# A nanobody against an Erysiphe DRBM domain-containing protein

The starting design is a 125-residue nanobody that rests its CDR2 and CDR3 loops on the strands and a neighbouring helix of its target, a DRBM domain-containing protein from Erysiphe. Every structure and binding effect described here is a computational prediction, not a measurement.

Target sequence: MAGKYEKKLDYLSLRQGWLQPMYVTKIKFSQYIVGVSYRGQSFISKEHPTHDLAREDAAFQAYKFYKS

Starting design: QVQLVETGGGLVQAGGSLRLSCAASGRPISNYYIAWFRQAPGTEREFVALILPGGSTFYADSVKGRFVISRDNDKNMAYLQMNSLKSEDTAIYYCGAIRSPDGAFRLTAEIFDYWGQGTQVTVSS

The two are predicted to dock like this:
């Protein structure tokens, strides 16, 4: 299920005519880290106990950067 | 407190391979984020690859599938294996290090505390 900021990035991409974000998930030591590549920039989440939290963390960083 | 030295650069033909090494001293790098950045003339340092203390890796889109970052904590080394090299890969390659950044971040050169001197990679057509 796409989270709040993942959906906001998807909408921003459609509105601007940009390619959608690309997400990579890594799991180490029972923690999730997600990286998102978007518009030539990379955003790395903090370690989180769930995948959904890590994805939203990375998506929030990307959205904040491009929405501001 | 951490000194970094890059080696392994040189001249290579397009389609070729090189392996860069980043030798660290002063402190063990096992708890450090290690990244490779590159800089072509007239440009800012561009993110290439990142490896976390736990071994997770992330890549710039332009190198994904061609470059592999790795580390050997016992030898205090990090590496960048560069395959299928293209002329646009020509740059000075720098390794950078930081101990655990605060929270989530945008991957830019400004977050890294320690840098090596760089090693030149030149890819000829």
């Amino acid at each position: 299920m796409a989270g709040k900021y993942e959906k906001k990035l998807d909408y921003l991409s459609l509105r601007q005519g940009w390619l959608q974000p690309m997400y990579v998930t890594k799991i180490k030591f029972s923690q999730y880290i997600v990286g998102v590549s978007y518009r030539g920039q990379s955003f790395i989440s903090k370690e989180h106990p769930t995948h959904d939290l890590a994805r939203e963390d990375a998506a929030f960083q990307a959205y904040k950067f491009y929405k501001s | 407190q951490v000194q970094l030295v890059e080696t392994g650069g040189g001249l290579v033909q397009a389609g070729g391979s090189l392996r860069l090494s980043c030798a660290a001293s002063g402190r063990p790098i096992s708890n450090y984020y290690i990244a490779w950045f590159r800089q072509a003339p007239g440009t800012e340092r561009e993110f290439v690859a990142l490896i976390l203390p736990g071994g997770s890796t992330f890549y710039a889109d332009s190198v994904k599938g061609r470059f592999v970052i790795s580390r050997d904590n016992d030898k205090n080394m990090a590496y960048l294996q560069m395959n299928s090299l293209k002329s646009e890969d020509t740059a000075i390659y720098y390794c950078g290090a930081i101990r655990s950044p605060d929270g989530a971040f945008r991957l830019t050169a400004e977050i890294f505390d320690y840098w090596g001197q760089g090693t030149q990679v030149t890819v000829s057509s």

Numbering is sequential along each chain rather than by an antibody scheme, and residues are the binder's unless marked as the target's.

In CDR2, Leu50, Leu52, Ser56 and Phe58 lie against the target's strands. In CDR3, Phe105 and Leu107 make backbone hydrogen bonds to target Ile44 and Ser42, while Ala104 and Arg106 reach the helix. Each design is built from the best design so far and compared with it, and only improvements carry forward.

## Design 1

Q: What happens with Asp102 to Ser and Leu107 to Val? Asp102 has no steady contact; Leu107 lies against target Ser42 and Ile44.

A: This is a far better predicted binder, and both swaps carry forward. Val107 keeps the same contacts, including the backbone bond, and Ser102 adds none, so contacts do not explain the gain. Valine's preference for extended backbones may help.

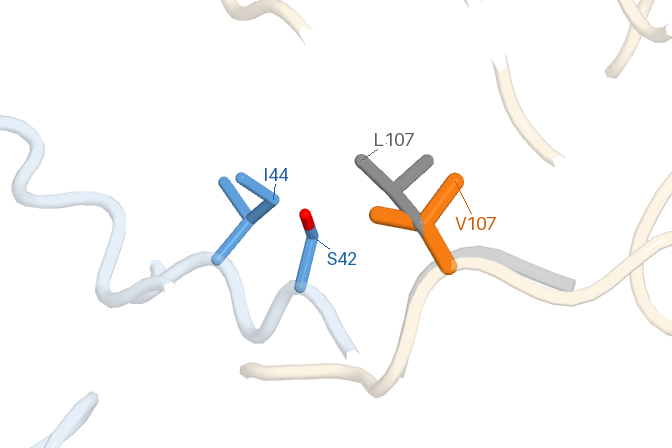
Leu107 to Val beside target Ser42 and Ile44, with the old side chain gray, the new orange and target residues blue. Dashes in these pictures mark polar contacts in a single prediction; only those that persist from model to model count as bonds in the text.

## Design 2

Q: How do Phe58 to Leu, Tyr59 to Met and Phe105 to Ile fare? Phe58 covers target Lys26, Ile33, Val34, Gly35 and Ile44; Tyr59 grazes target Ser37 and Ser42; Phe105 rests on target Ile44.

A: They are expected to reduce affinity sharply, and no reliable pose emerges. Aliphatic side chains may not replace the broad faces of two phenyl rings.

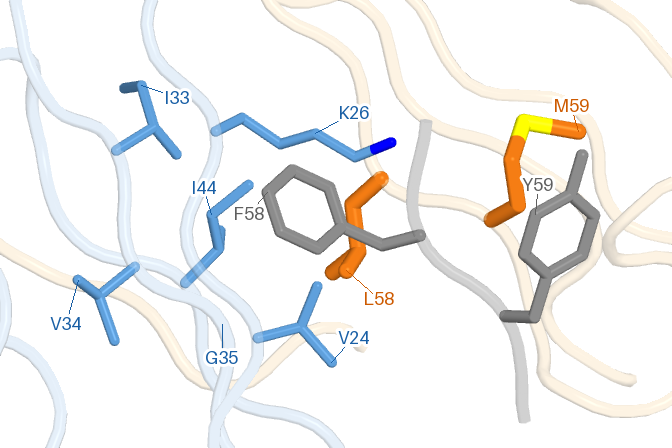
Phe58 to Leu and Tyr59 to Met, with target Lys26, Ile33 and Ile44.

## Design 3

Q: What about Ser56 to Gln, Phe58 to Val and Arg106 to Leu? Ser56 and Phe58 both touch target Lys26. Arg106 hydrogen-bonds to target Gln41 and lies against target Phe43 and Phe65.

A: The result is a much poorer predicted binder with uncertain placement. Valine probably covers too little surface, and leucine's side chain cannot hydrogen-bond.

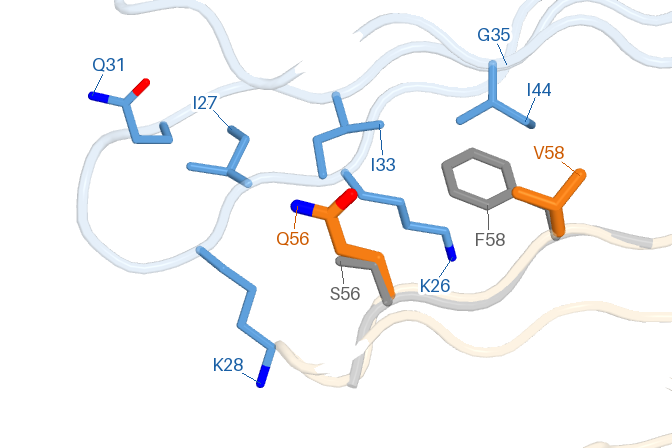
Phe58 to Val and Ser56 to Gln, overlaid on the earlier pose near target Lys26 and Ile33.

## Design 4

Q: What follows from Thr57 to Tyr, Phe105 to Leu and Val107 to Tyr? Thr57 brushes target Lys26, while Phe105 and Val107 pair with the target strand carrying Ser42 and Ile44.

A: Expected affinity falls steeply, and the pose is unresolved. Reshaping both side chains may disturb the strand pairing.

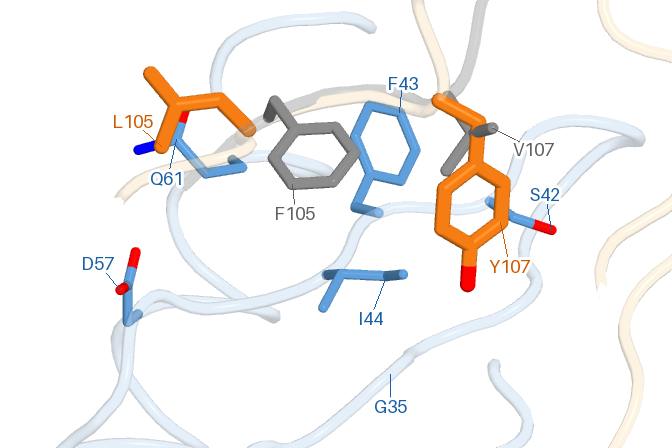
Val107 to Tyr and Phe105 to Leu beside target Ser42, Phe43 and Ile44.

## Design 5

Q: How does the interface take Gly54 to Tyr, Phe105 to Val and Arg106 to Leu? Gly54's backbone bonds to target Lys28; the other two meet the target strand from Gln41 to Ile44.

A: This is a far poorer predicted binder, with no dependable pose. Losing a ring and a hydrogen-bond donor side by side could loosen CDR3.

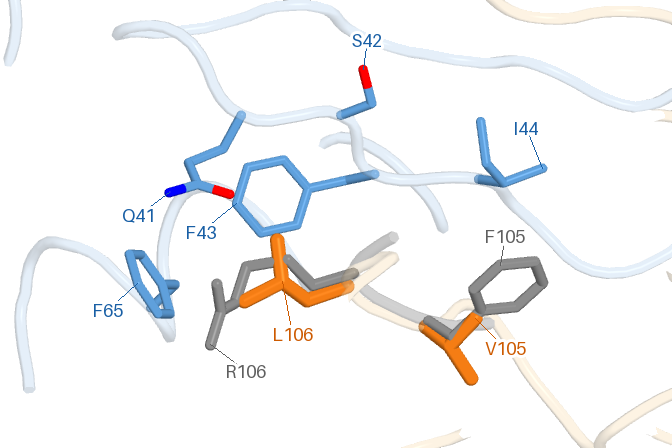
Arg106 to Leu and Phe105 to Val, with target Gln41, Phe43 and Ile44.

## Design 6

Q: What do Ser56 to Thr and Phe58 to Leu do? Both original residues lean on target Lys26.

A: They are expected to reduce affinity greatly, leaving the placement unclear. Threonine adds only a methyl group, so the lost ring is the likelier cause, though neither swap is tested alone.

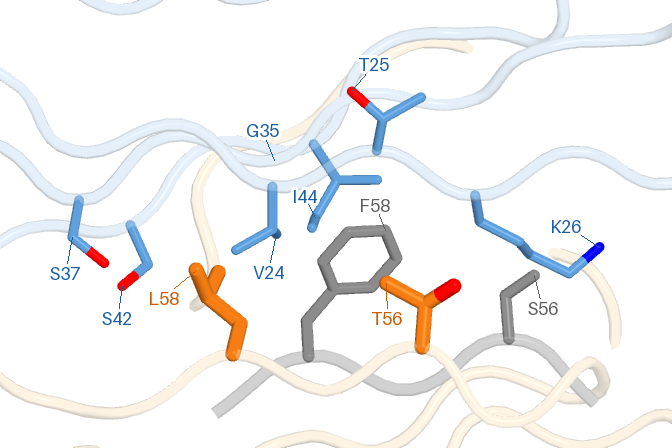
Phe58 to Leu and Ser56 to Thr near target Lys26, Gly35 and Ile44.

## Design 7

Q: What comes of Ser102 to Gly, Arg106 to Ser, Val107 to Leu and Glu110 to Arg? Arg106 and Val107 lie along target Gln41 to Ile44; the others lack steady contacts.

A: A much poorer predicted binder results, without a trustworthy pose. Serine is probably too short to span target Gln41, Phe43 and Phe65 as arginine does.

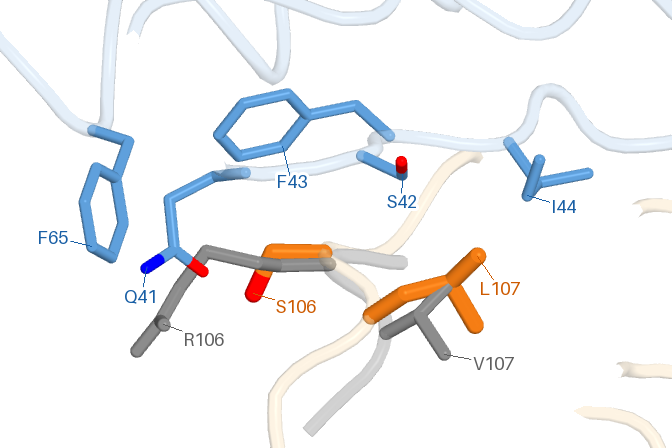
Arg106 to Ser and Val107 to Leu beside target Gln41, Phe43 and Ile44.

## Design 8

Q: What is the effect of Ile98 to Val, Thr108 to Ser and Asp113 to Ser, at CDR3 positions with no steady target contact?

A: They are expected to enhance affinity, and this becomes the best design so far. The new residues also stay off the target, so any benefit is presumably indirect, perhaps through loop shape.

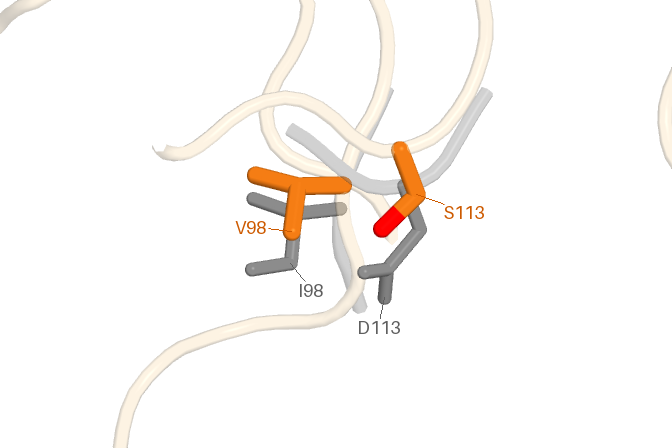
Ile98 to Val and Asp113 to Ser, with no target residue close enough to draw.

## Design 9

Q: How do Phe58 to Trp and Arg106 to Met compare? Phe58 now covers target Lys26, Ile33, Gly35 and Ile44; Arg106 meets target Gln41, Phe43 and Phe65.

A: This is a far poorer predicted binder. Trp58 gains target Val24 but loses target Ile33, and Met106 keeps the packing without the hydrogen bond. Framework contacts from Phe47 to target Ser42 and Asp61 to target Ser37 also vanish, suggesting that the binder shifts.

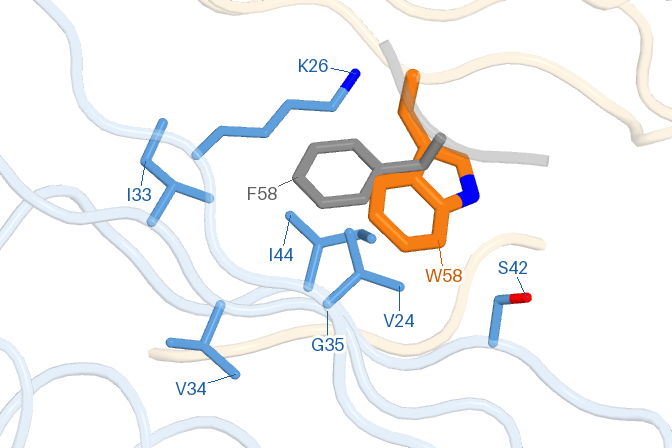
Phe58 to Trp among target Val24, Lys26, Ile33 and Ile44.

## Design 10

Q: What happens with Thr57 to Leu, Phe58 to Tyr and Ser102 to Tyr? Phe58 sits on the target's strands, while Thr57 and Ser102 skim target Lys26 and Lys46, respectively.

A: Expected affinity drops sharply, and no convincing pose is found. Tyr58's hydroxyl may fit poorly on this largely nonpolar patch, though the other swaps could contribute.

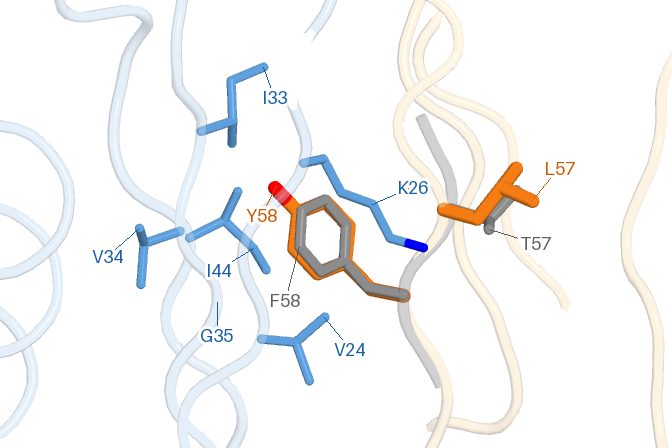
Phe58 to Tyr and Thr57 to Leu, overlaid on the earlier pose by target Lys26 and Ile33.

## Design 11

Q: What about Pro28 to Ser and Tyr33 to His in CDR1, with Pro53 to Ser and Thr57 to Ser in CDR2? Only Thr57 reaches the target, grazing Lys26.

A: This is a better predicted binder, and all four swaps carry forward. Contacts stay the same and offer no explanation. Removing two prolines might let the loops settle more easily.

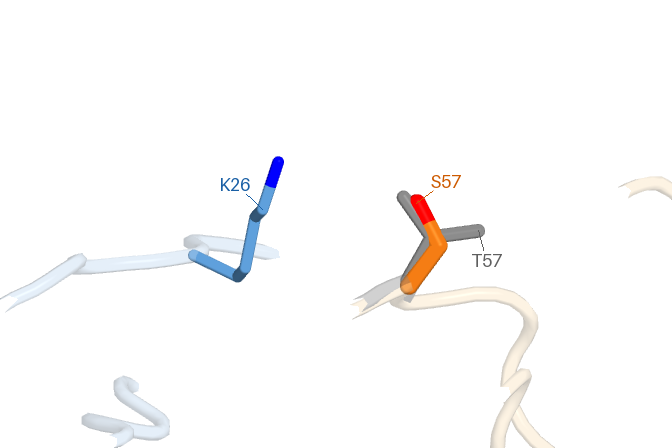
Thr57 to Ser beside target Lys26.

## Design 12

Q: What do Gly54 to Gln, Gly55 to Glu, Ser57 to Phe and Ser102 to Pro bring? Gly54's backbone bonds to target Lys28; the others brush target Lys28, Lys26 and Lys46, respectively.

A: Predicted affinity is about unchanged, so the swaps are not kept. Gln54 retains the backbone bond, touches target Ile33 and hydrogen-bonds to target Glu47. Glu55 forms a salt bridge with target Lys28, and Phe57 rests on target Lys26. Such edge contacts may barely repay the cost of displacing water.

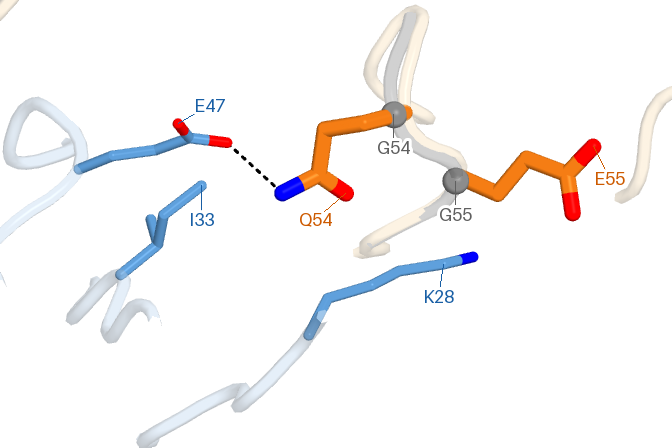
Gly54 to Gln and Gly55 to Glu, with target Lys28, Ile33 and Glu47.

## Design 13

Q: How do Ser57 to Thr, Phe105 to Gln and Arg106 to Gly fare? Ser57 skims target Lys26, Phe105 rests on target Ile44, and Arg106 spans target Gln41, Phe43 and Phe65.

A: They give a much poorer predicted binder that cannot be placed reliably. Glutamine likely suits the nonpolar isoleucine poorly, and glycine offers no side chain.

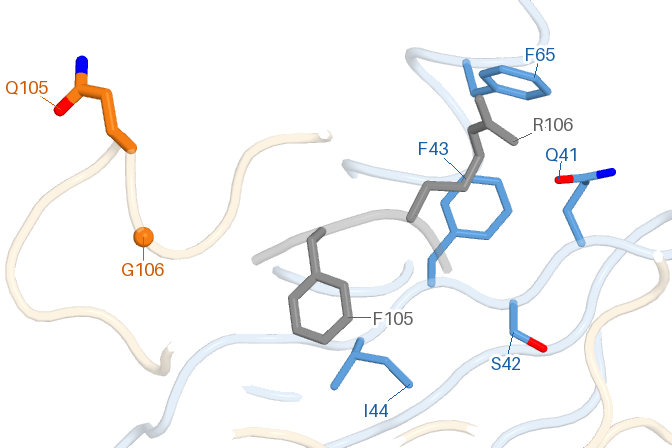
Phe105 to Gln and Arg106 to Gly, overlaid on the earlier pose along target Gln41 to Ile44.

## Design 14

Q: What follows from Gly54 to Leu and Ala104 to Leu? Gly54 bonds to target Lys28, and Ala104 nestles against target Ser45 and Gln61.

A: The pair is expected to reduce affinity greatly, and the pose is uncertain. Position 54 accepts glutamine in design 12, so crowding at 104 seems the likelier cause.

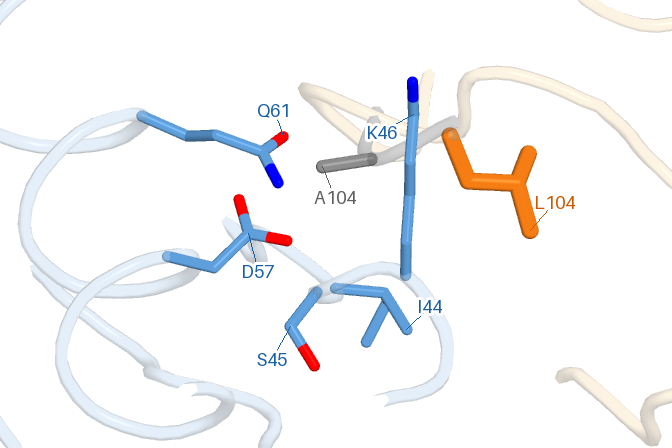
Ala104 to Leu beside target Ser45, Asp57 and Gln61.

## Design 15

Q: What results from Ser57 to Arg and Phe58 to Arg? Ser57 grazes target Lys26; Phe58 covers that lysine and target Val24, Ile33, Gly35 and Ile44.

A: This is a far poorer predicted binder, lacking a settled pose. Two positive charges may repel the lysine, and neither replaces the ring's nonpolar surface.

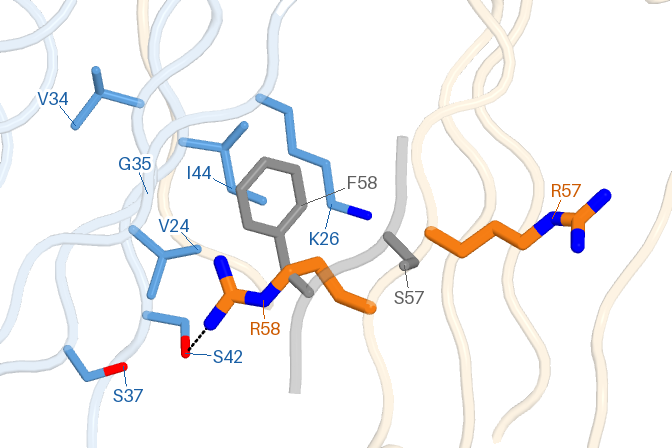
Phe58 to Arg and Ser57 to Arg near target Val24, Lys26 and Ile44.

## Design 16

Q: What do Ser102 to Gly and Ala104 to Val change? Ser102 brushes target Lys46, and Ala104 touches target Ser45 and Gln61.

A: Expected affinity declines steeply. Gly102 has no steady contact, Val104 trades target Ser45 for Ile44, and Leu50 loses its contact with that isoleucine. Even two extra methyl groups may push the binder out of position.

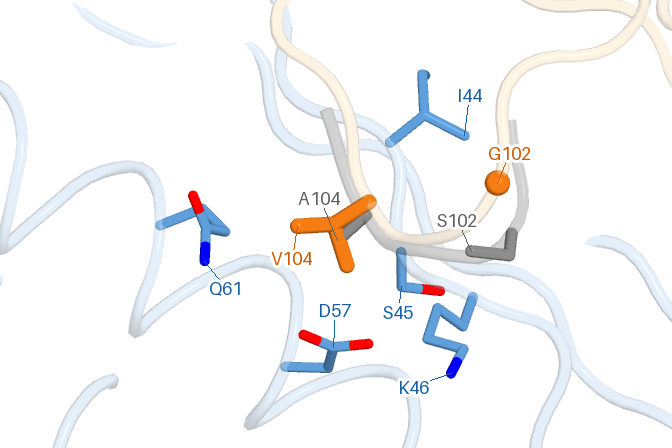
Ala104 to Val and Ser102 to Gly, with target Ile44, Ser45 and Gln61.

## Design 17

Q: How about Gly54 to Asp, Ser56 to Gly, Ser102 to Glu and Val107 to Leu? In order, the originals meet target Lys28, Lys26, Lys46, and Ser42 with Ile44.

A: The outcome is a much poorer predicted binder. Asp54 keeps its backbone bond but sits near target Glu47, probably repelling it. Gly56 loses target Lys26, Leu107 loses target Ile44, and Asp61 no longer bonds to target Ser37. Any of these could contribute.

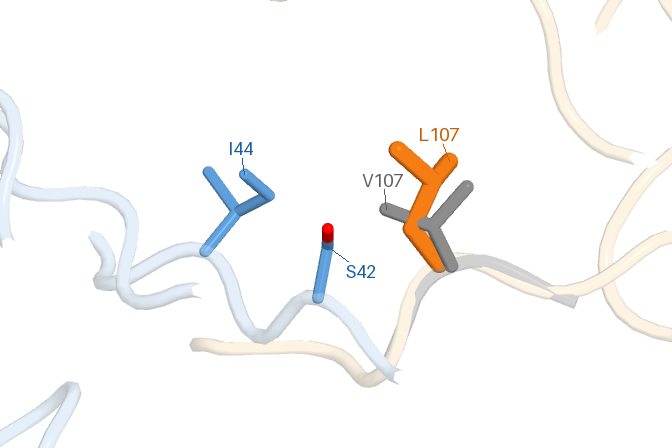
Val107 to Leu beside target Ser42 and Ile44.

## Design 18

Q: What happens with Ser102 to Gly, Ala104 to Met and Arg106 to Tyr? Ser102 skims target Lys46, Ala104 touches target Ser45 and Gln61, and Arg106 bonds to target Gln41.

A: They are expected to reduce affinity sharply, with no credible pose. Methionine may overfill alanine's space, and rigid tyrosine may not follow arginine's path.

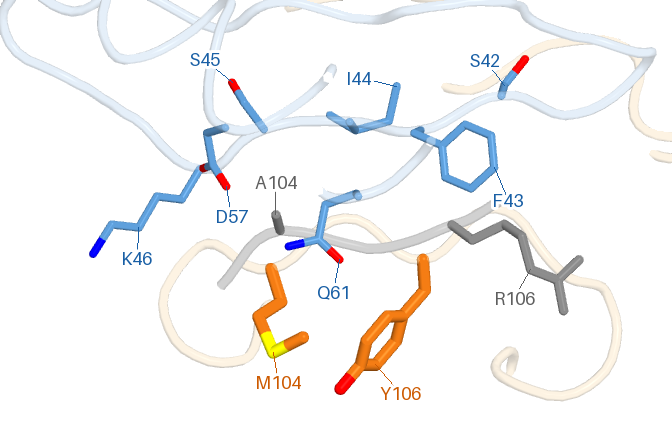
Arg106 to Tyr and Ala104 to Met, overlaid on the earlier pose near target Phe43, Ser45 and Gln61.

## Design 19

Q: What is the effect of Ser102 to Glu and Arg106 to Ser? Ser102 grazes target Lys46; Arg106 engages target Gln41, Phe43 and Phe65.

A: This is a far poorer predicted binder, and its placement is unresolved. Losing arginine's reach seems the likelier cause, although Glu102 is never tested alone.

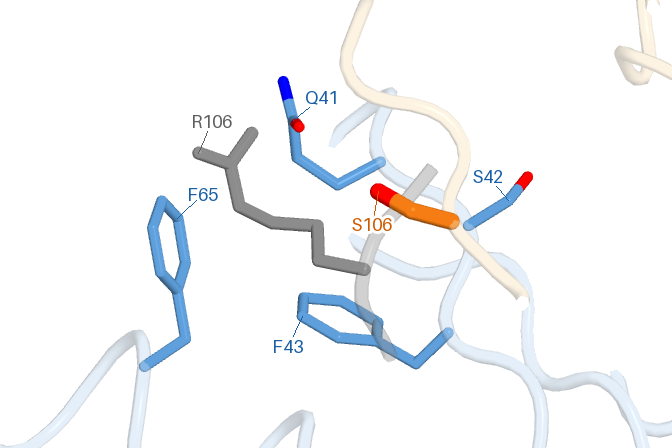
Arg106 to Ser, overlaid on the earlier pose beside target Gln41, Phe43 and Phe65.

## The overall best design

Design 11, which includes the swaps from designs 1 and 8, is a far better predicted binder than the start and has a confidently modelled interface.

Final sequence: QVQLVETGGGLVQAGGSLRLSCAASGRSISNYHIAWFRQAPGTEREFVALILSGGSSFYADSVKGRFVISRDNDKNMAYLQMNSLKSEDTAIYYCGAVRSPSGAFRVSAEIFSYWGQGTQVTVSS

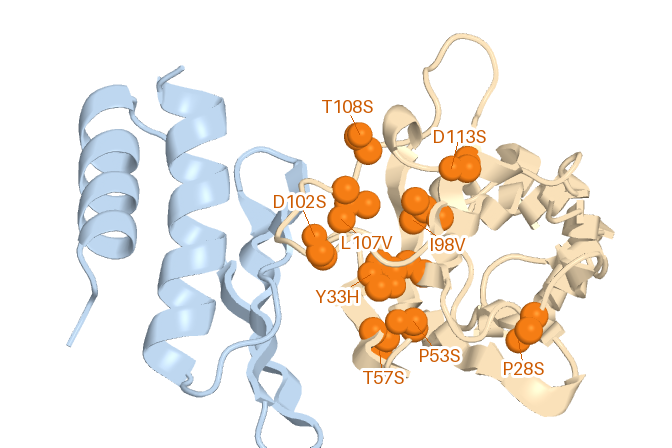
The final complex, with the target pale blue, the binder pale orange and side chains that differ from the start as orange spheres.

## What this target wants

The predictions favor Phe58 over the patch around target Lys26, Ile33, Gly35 and Ile44, supported by Leu50, Leu52 and Ser56. In CDR3, they favor tiny Ala104 by target Ser45 and Gln61, aromatic Phe105 and compact Val107 paired with the target strand, and long Arg106 bonding to target Gln41 while lying against target Phe43 and Phe65. Framework Phe47 and Asp61 add contacts with target Ser42 and Ser37.

Swaps always come in groups, so these single-position preferences are inferences. The predicted gains come mostly with smaller side chains around the interface, while extra edge contacts bring no net benefit. The predictions argue against replacing Phe58, Phe105 or Arg106, enlarging Ala104, or placing negative charge near target Glu47.